The target is a bacterial cold shock domain-containing protein: MAEGTIKRLTDKGFGFIDTGRGEDMFFHMSNIEGARFEDLREGQRVSFEAGEGPKGPRAENVRPL

The starting binder is an antibody Fv: VH: QVQLVQSGAEVKKPGSSVKVSCKASGDLRGIRTYSWVRQAPGQGLEWMGGILEEYGIPNYAPKFQDTVTITADKSTNTVYMEMRSLRSEDTAVYYCASTRLRTSLLGKLDPWGQGTLVTVSS VL: QSALTQPASVSGSPGQSITISCTGTSSFDITNKPVSWYQQHPGKAPKLMIFDDSKRPSGVSNRFSGSKSGNTASLTISGLQVEDEADYYCSSADDKTGIVVFGGGTKLTVL

Modelled complex:
Amino acid sequence: MAEGTIKRLTDKGFGFIDTGRGEDMFFHMSNIEGARFEDLREGQRVSFEAGEGPKGPRAENVRPL
Amino acid sequence: QVQLVQSGAEVKKPGSSVKVSCKASGDLRGIRTYSWVRQAPGQGLEWMGGILEEYGIPNYAPKFQDTVTITADKSTNTVYMEMRSLRSEDTAVYYCASTRLRTSLLGKLDPWGQGTLVTVSS
Amino acid sequence: QSALTQPASVSGSPGQSITISCTGTSSFDITNKPVSWYQQHPGKAPKLMIFDDSKRPSGVSNRFSGSKSGNTASLTISGLQVEDEADYYCSSADDKTGIVVFGGGTKLTVL
Repeated sequence: MAEGTIKRLTDKGFGFIDTGRGEDMFFHMSNIEGARFEDLREGQRVSFEAGEGPKGPRAENVRPL
Repeated sequence: QVQLVQSGAEVKKPGSSVKVSCKASGDLRGIRTYSWVRQAPGQGLEWMGGILEEYGIPNYAPKFQDTVTITADKSTNTVYMEMRSLRSEDTAVYYCASTRLRTSLLGKLDPWGQGTLVTVSS
Repeated sequence: QSALTQPASVSGSPGQSITISCTGTSSFDITNKPVSWYQQHPGKAPKLMIFDDSKRPSGVSNRFSGSKSGNTASLTISGLQVEDEADYYCSSADDKTGIVVFGGGTKLTVL
């Protein structure tokens, strides 16, 4: 489990988490737990798991803290 | 490096549809969007829309929302743009272009495909 | 009307510096949005020259520089060369809506 801060949210159901480590971590609304995408805010702290997709890593099990 | 190769030129009649393909190859790691941009003869660049390829989420400029459908086939790394109800003013070169999403920004387009000329005439 | 305003043409002599402006409009303010610049030679696809206001992709000459002040972005080409003669487009995007816009383009003539 990792933590980060939501850096960017789009109106298309995806965003990015600032992990403090290199490249920001992409997430899709389908990987959010315990909240709805529209309830998240830029600057919101979250926990997540680094997962793997066909094209490389993305965040899974994204939860507001 | 990513390369984008588009389907060949098309000649269409008004009222018909066209479907242009854009095949991606090379180092396709990362989350990517693919945009479609057209350029009528002697005119500037016009963004039509794009797609978040892995998730199949399209996004359209308002002008094109009712006539354009953008889709992706992940198994072949190919993105499609279909335009319906063609008019002569839709004669243009249609480009695809890619963006690897990081923190940014659907407007950073690199690389571009070679372009596909679509001619609409009666 | 383009969402971003560029001059229709600019010209310069070999060795000089020129600047192409790109100003947001009432329909699209660029003050807090990233700007990219594209070069297009006749018959060719556009080529990315500048992104995020001032960053150069690998392989782009440092003669090309970008900046932004308020609602106006600028592309500066120093040491102008004949091969710089091309059309130049600015572009920006709204991260919330995902909408991408282009300026109307500027024809650079090298005399």

The site spans target strand residues K7, R8, L9, T10, F14, F16, D24, F26, H28 and R58, and loop residues D11, K12 and G53 to G56, mixing aromatic rings with mostly positive charges. Binder residues are marked VH or VL, and unmarked residues belong to the target. Numbering is sequential along each chain rather than by an antibody scheme. The parent is the best design so far. All structures and binding effects here come from computation, not experiment.

## Step 1

VL D95 forms a salt bridge with target R8, while VL G98 has no steady contact. Would a variant with VL D95W and VL G98V lose grip on the target?

Prediction: No, its grip tightens greatly, and it becomes the parent. The tryptophan lies against R8, T10 and F16, and the valine against T10, K12 and F14. Added nonpolar contact probably outweighs the lost salt bridge, though neither edit is tested alone.

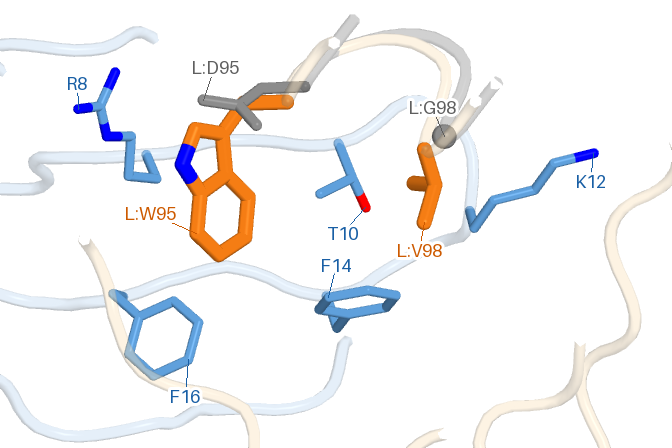
VL D95W and VL G98V, old side chains gray and new ones orange, with target R8, T10, K12, F14 and F16 in blue. In every panel, a dashed line is a polar contact in that particular model; the text goes by what most predictions agree on, which may be fewer bonds.

## Step 2

VH G30 shares a backbone hydrogen bond with target K55, and VH E54 pairs with R58. Will VH G30A and VH E54D let the binder engage more strongly?

Prediction: No, less strongly, so the parent stays. The aspartate keeps the R58 salt bridge and touches K55, but the alanine loses the backbone bond. That bond may need a loop shape that favors glycine.

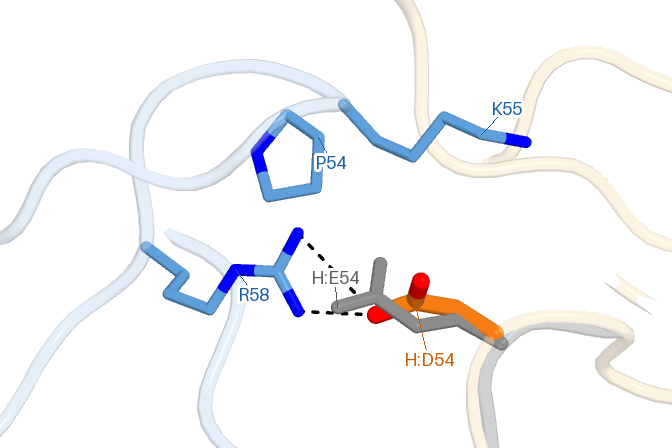
VH E54D with target P54, K55 and R58.

## Step 3

VH I31 rests on target F26, while VH Y55 contacts F26 and H28 and hydrogen-bonds to R58. With VH I31S and VH Y55S, would the complex be more or less stable?

Prediction: Much less stable, and both edits are dropped. No reliable binding arrangement emerges. Small, polar serines presumably cannot cover F26 as the larger side chains do.

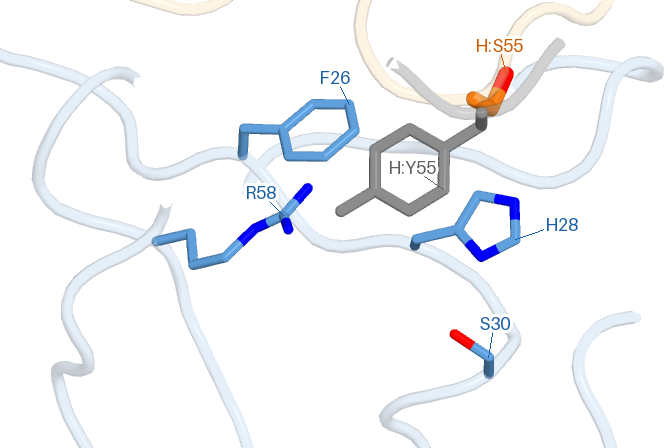
VH Y55S with target F26, H28, S30 and R58.

## Step 4

VH G30 bonds to the target's K55 backbone, and VH L52 sits against F14 and F26. Do VH G30S and VH L52H sacrifice binding strength?

Prediction: Yes, a great deal, so the parent stands. The serine loses the backbone bond. The histidine still meets both phenylalanines, but its polar ring probably suits them less well than leucine.

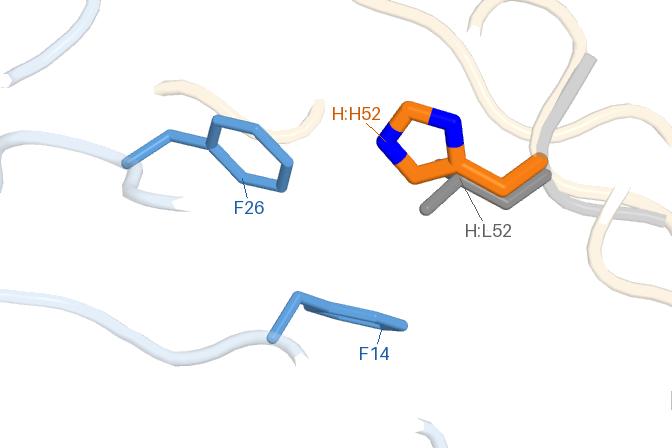
VH L52H with target F14 and F26.

## Step 5

VH I31 and VH Y55 both touch target F26, with the tyrosine also reaching H28 and R58. Does binding rise after VH I31Y and VH Y55T?

Prediction: No, it falls sharply, and neither edit is kept. The binder cannot be placed with confidence. The new tyrosine may crowd the space that isoleucine fills, while threonine is probably too short to replace the old ring.

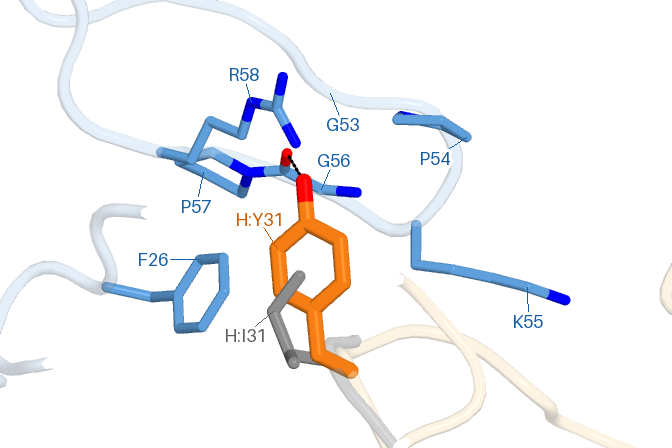
VH I31Y with target F26 and the stretch from G53 to R58.

## Step 6

VH G30 holds the backbone of target K55, and VH I57 leans on K12. Would a variant with VH G30L and VH I57P lose grip?

Prediction: Yes, its grip loosens greatly, leaving the parent in place. Its position on the target is uncertain. Replacing glycine and introducing proline both restrict the backbone, so either could distort a binding loop.

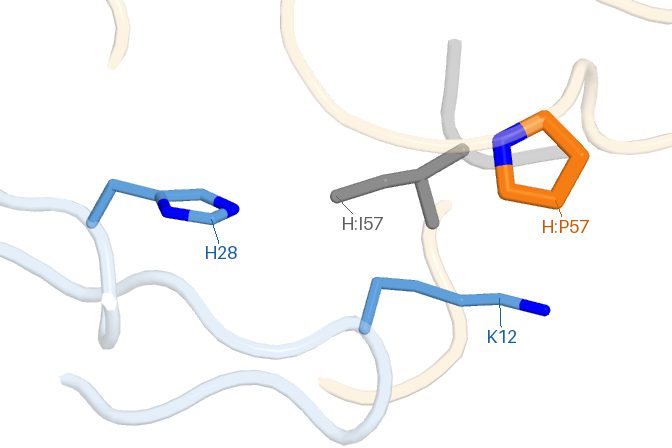
VH I57P with target K12 and H28.

## Step 7

VH T103 touches target K7 and R8 and hydrogen-bonds to D24, while VL W95 covers R8, T10 and F16. Will VH T103K and VL W95D let the binder engage more strongly?

Prediction: No, far less strongly, and both are discarded. The lysine bonds instead to the G22 backbone, and the aspartate pairs only with R8. A long, positive side chain likely fits poorly beside K7 and R8, compounding the loss of tryptophan.

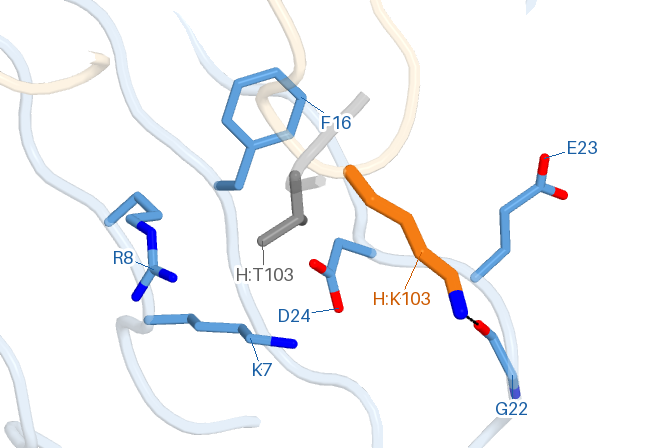
VH T103K with target K7, R8, G22 and D24.

## Step 8

VH I31 contacts target F26, and VH L101 lies on F14 and F16. If VH I31A and VH L101D go in, is the complex more or less stable?

Prediction: Far less stable, so the parent is unchanged. There is no dependable structure to read contacts from. Alanine probably leaves a gap, while aspartate would bury a charge against nonpolar rings.

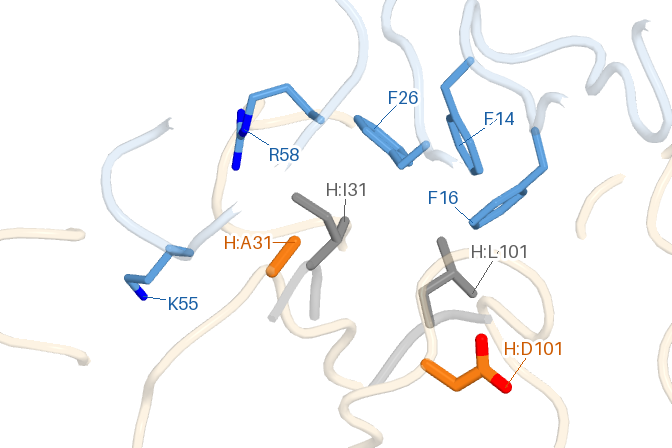
VH L101D and VH I31A, laid onto the parent's pose, with target F14, F16 and F26.

## Step 9

VH P58 only grazes target K12, while VH T103 touches K7 and R8 and hydrogen-bonds to D24. Do VH P58T and VH T103A sacrifice binding strength?

Prediction: No, strength improves, and both edits join the parent. VH T58 remains marginal to the interface. The alanine nestles against K7, F16 and D24 and makes a backbone hydrogen bond with R8. Its small size may let the loop settle closer, although removing the proline could also help.

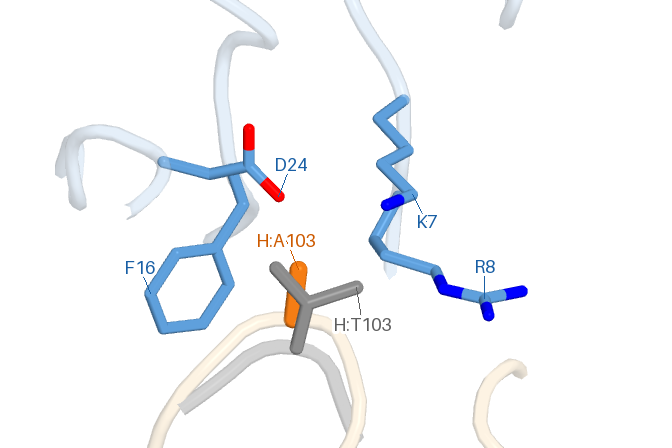
VH T103A with target K7, R8, F16 and D24.

## Step 10

VH E54 touches target P54 and pairs with R58, while VH N59 hydrogen-bonds to K12. Does binding rise after VH E54K and VH N59D?

Prediction: No, it falls steeply, and the edits are set aside. The aspartate gains a salt bridge with K12, but the lysine finds no steady partner. Hydrogen bonds from VH Y55 to R58 and VH A103 to R8 also disappear. Reversing the charge near K55 and R58 is the likely cost.

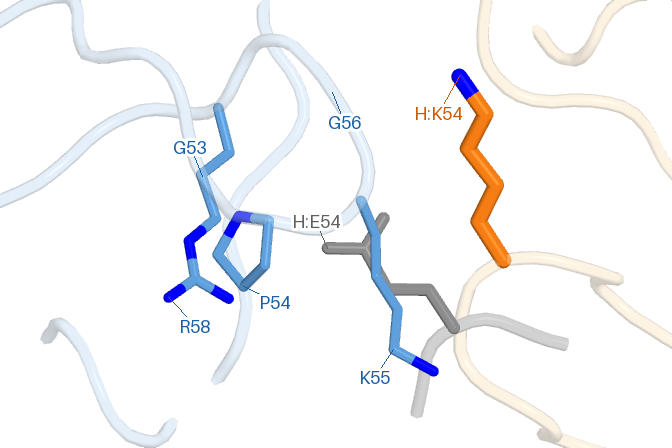
VH E54K with target P54, K55 and R58.

## Step 11

VH R29 just brushes target K55, and VH L105 has no lasting contact. Would a variant with VH R29M and VH L105N lose grip?

Prediction: No, its grip tightens, and it becomes the parent. The methionine settles against K55, plausibly replacing charge repulsion with contact along the lysine's carbon chain. The asparagine has no steady target contact, so the contacts cannot explain any share it has in the gain.

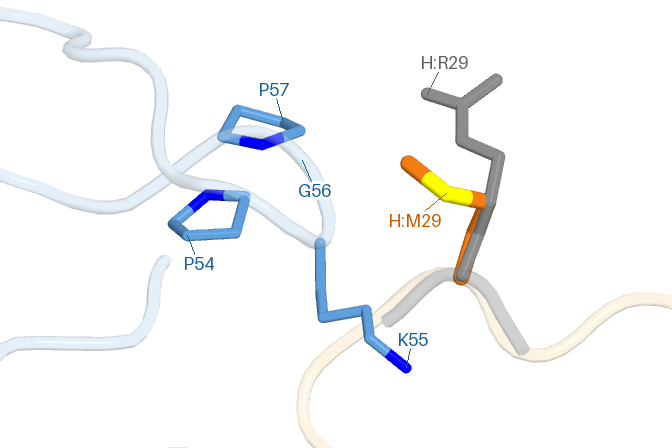
VH R29M with target P54, K55, G56 and P57.

## Step 12

VH R100 has no steady target partner in the parent, while VL W95 rests on R8, T10 and F16. Will VH R100N and VL W95D let the binder engage more strongly?

Prediction: No, less strongly, so neither is kept. The asparagine also lacks a partner. The aspartate pairs with R8 and VH R102 with E23, but these salt bridges apparently do not make up for the tryptophan's broad surface.

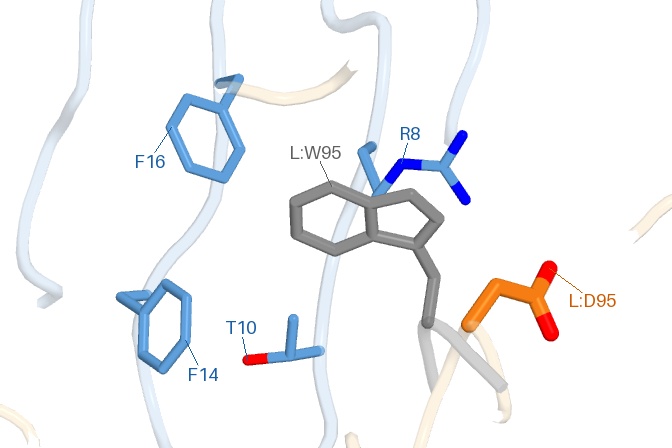
VL W95D with target R8, T10, F14 and F16.

## Step 13

VH A103 fits against target K7, F16 and D24, with backbone bonds to R8 and D24, and VL W95 spans R8, T10 and F16. With the reversions VH A103T and VL W95D, is the complex more or less stable?

Prediction: Less stable, and the parent stays. The threonine hydrogen-bonds to D24 and the aspartate pairs with R8, but neither touches F16. Covering that ring seems to matter more than these polar contacts.

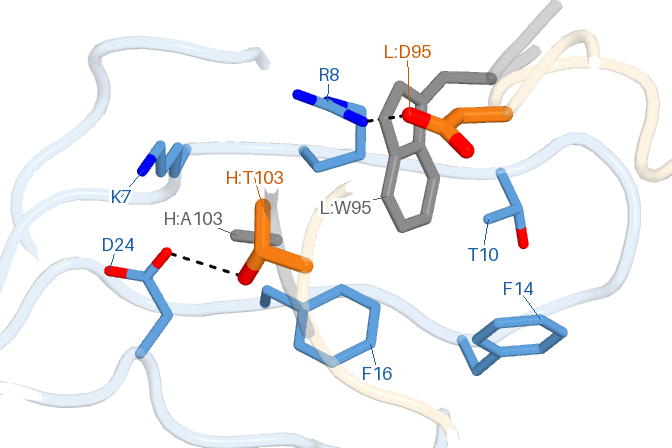
VH A103T and VL W95D with target K7, R8, T10, F16 and D24.

## Step 14

VH I31 sits on target F26, and VH N59 hydrogen-bonds to K12. Do VH I31T and VH N59H sacrifice binding strength?

Prediction: Yes, strength is lost, and both are dropped. The threonine still touches F26, but the histidine hardly reaches K12, and VH I57 loses contact with F14. The missing hydrogen bond and a more polar neighbor for F26 may both contribute.

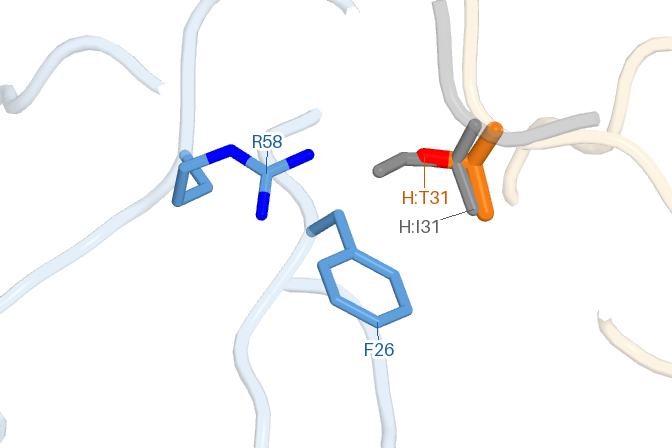
VH I31T with target F26 and R58.

## Step 15

VH M29 and VH E54 both lie against target K55, and the glutamate pairs with R58. Does binding rise after VH M29I and VH E54D?

Prediction: No, it falls, so the parent holds. The aspartate forms salt bridges with K55 and R58, but the isoleucine scarcely meets K55. Methionine's longer reach may matter, and the shorter acid may also fit less well.

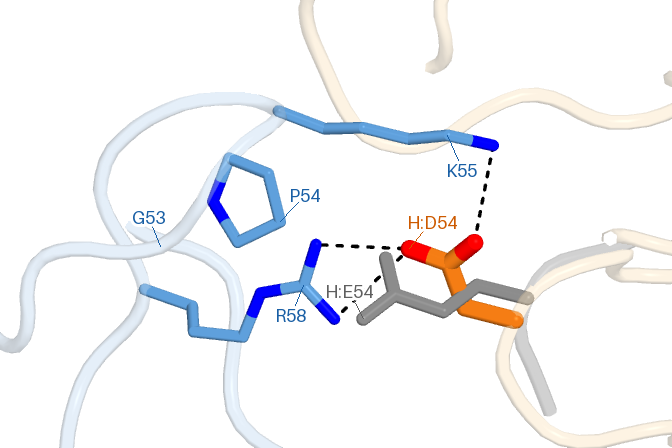
VH E54D with target G53, P54, K55 and R58.

## The resulting design

The best design comes from step 11 and carries VH R29M, VH P58T, VH T103A, VH L105N, VL D95W and VL G98V. It is predicted to bind far better than the start, with a confidently modelled interface.

Its sequence is: VH: QVQLVQSGAEVKKPGSSVKVSCKASGDLMGIRTYSWVRQAPGQGLEWMGGILEEYGITNYAPKFQDTVTITADKSTNTVYMEMRSLRSEDTAVYYCASTRLRASNLGKLDPWGQGTLVTVSS VL: QSALTQPASVSGSPGQSITISCTGTSSFDITNKPVSWYQQHPGKAPKLMIFDDSKRPSGVSNRFSGSKSGNTASLTISGLQVEDEADYYCSSADWKTVIVVFGGGTKLTVL

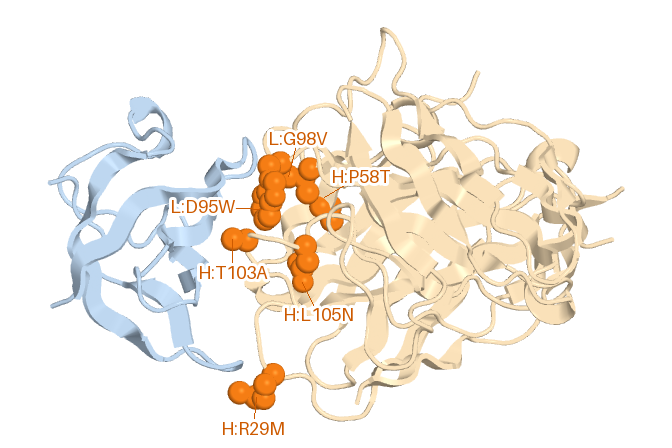
The whole final complex, with the target pale blue, the binder pale orange and side chains that differ from the start as orange spheres.

## What does this target want from a binder?

The predictions favor nonpolar cover for target F14, F16 and F26. Aliphatic side chains at VH I31, VH L52, VH I57 and VH L101 supply it, along with the rings of VH Y55 and VL W95 and the small VH A103. Nearby, VL V98 rests on T10 and K12, and the long, uncharged VH M29 on K55.

Around this patch, they favor specific polar partners: VH E54 and VH Y55 for R58, VH N59 for K12, VL K96 for D11, and flexible VH G30 for the K55 backbone.

Because the edits come in pairs, each single-position preference is an inference. With that caution, the predictions favor avoiding polar or charged replacements over the phenylalanines, lysine at VH 54 or VH 103, backbone restrictions at VH 30 or VH 57, and the exchange of VL W95 for a salt bridge.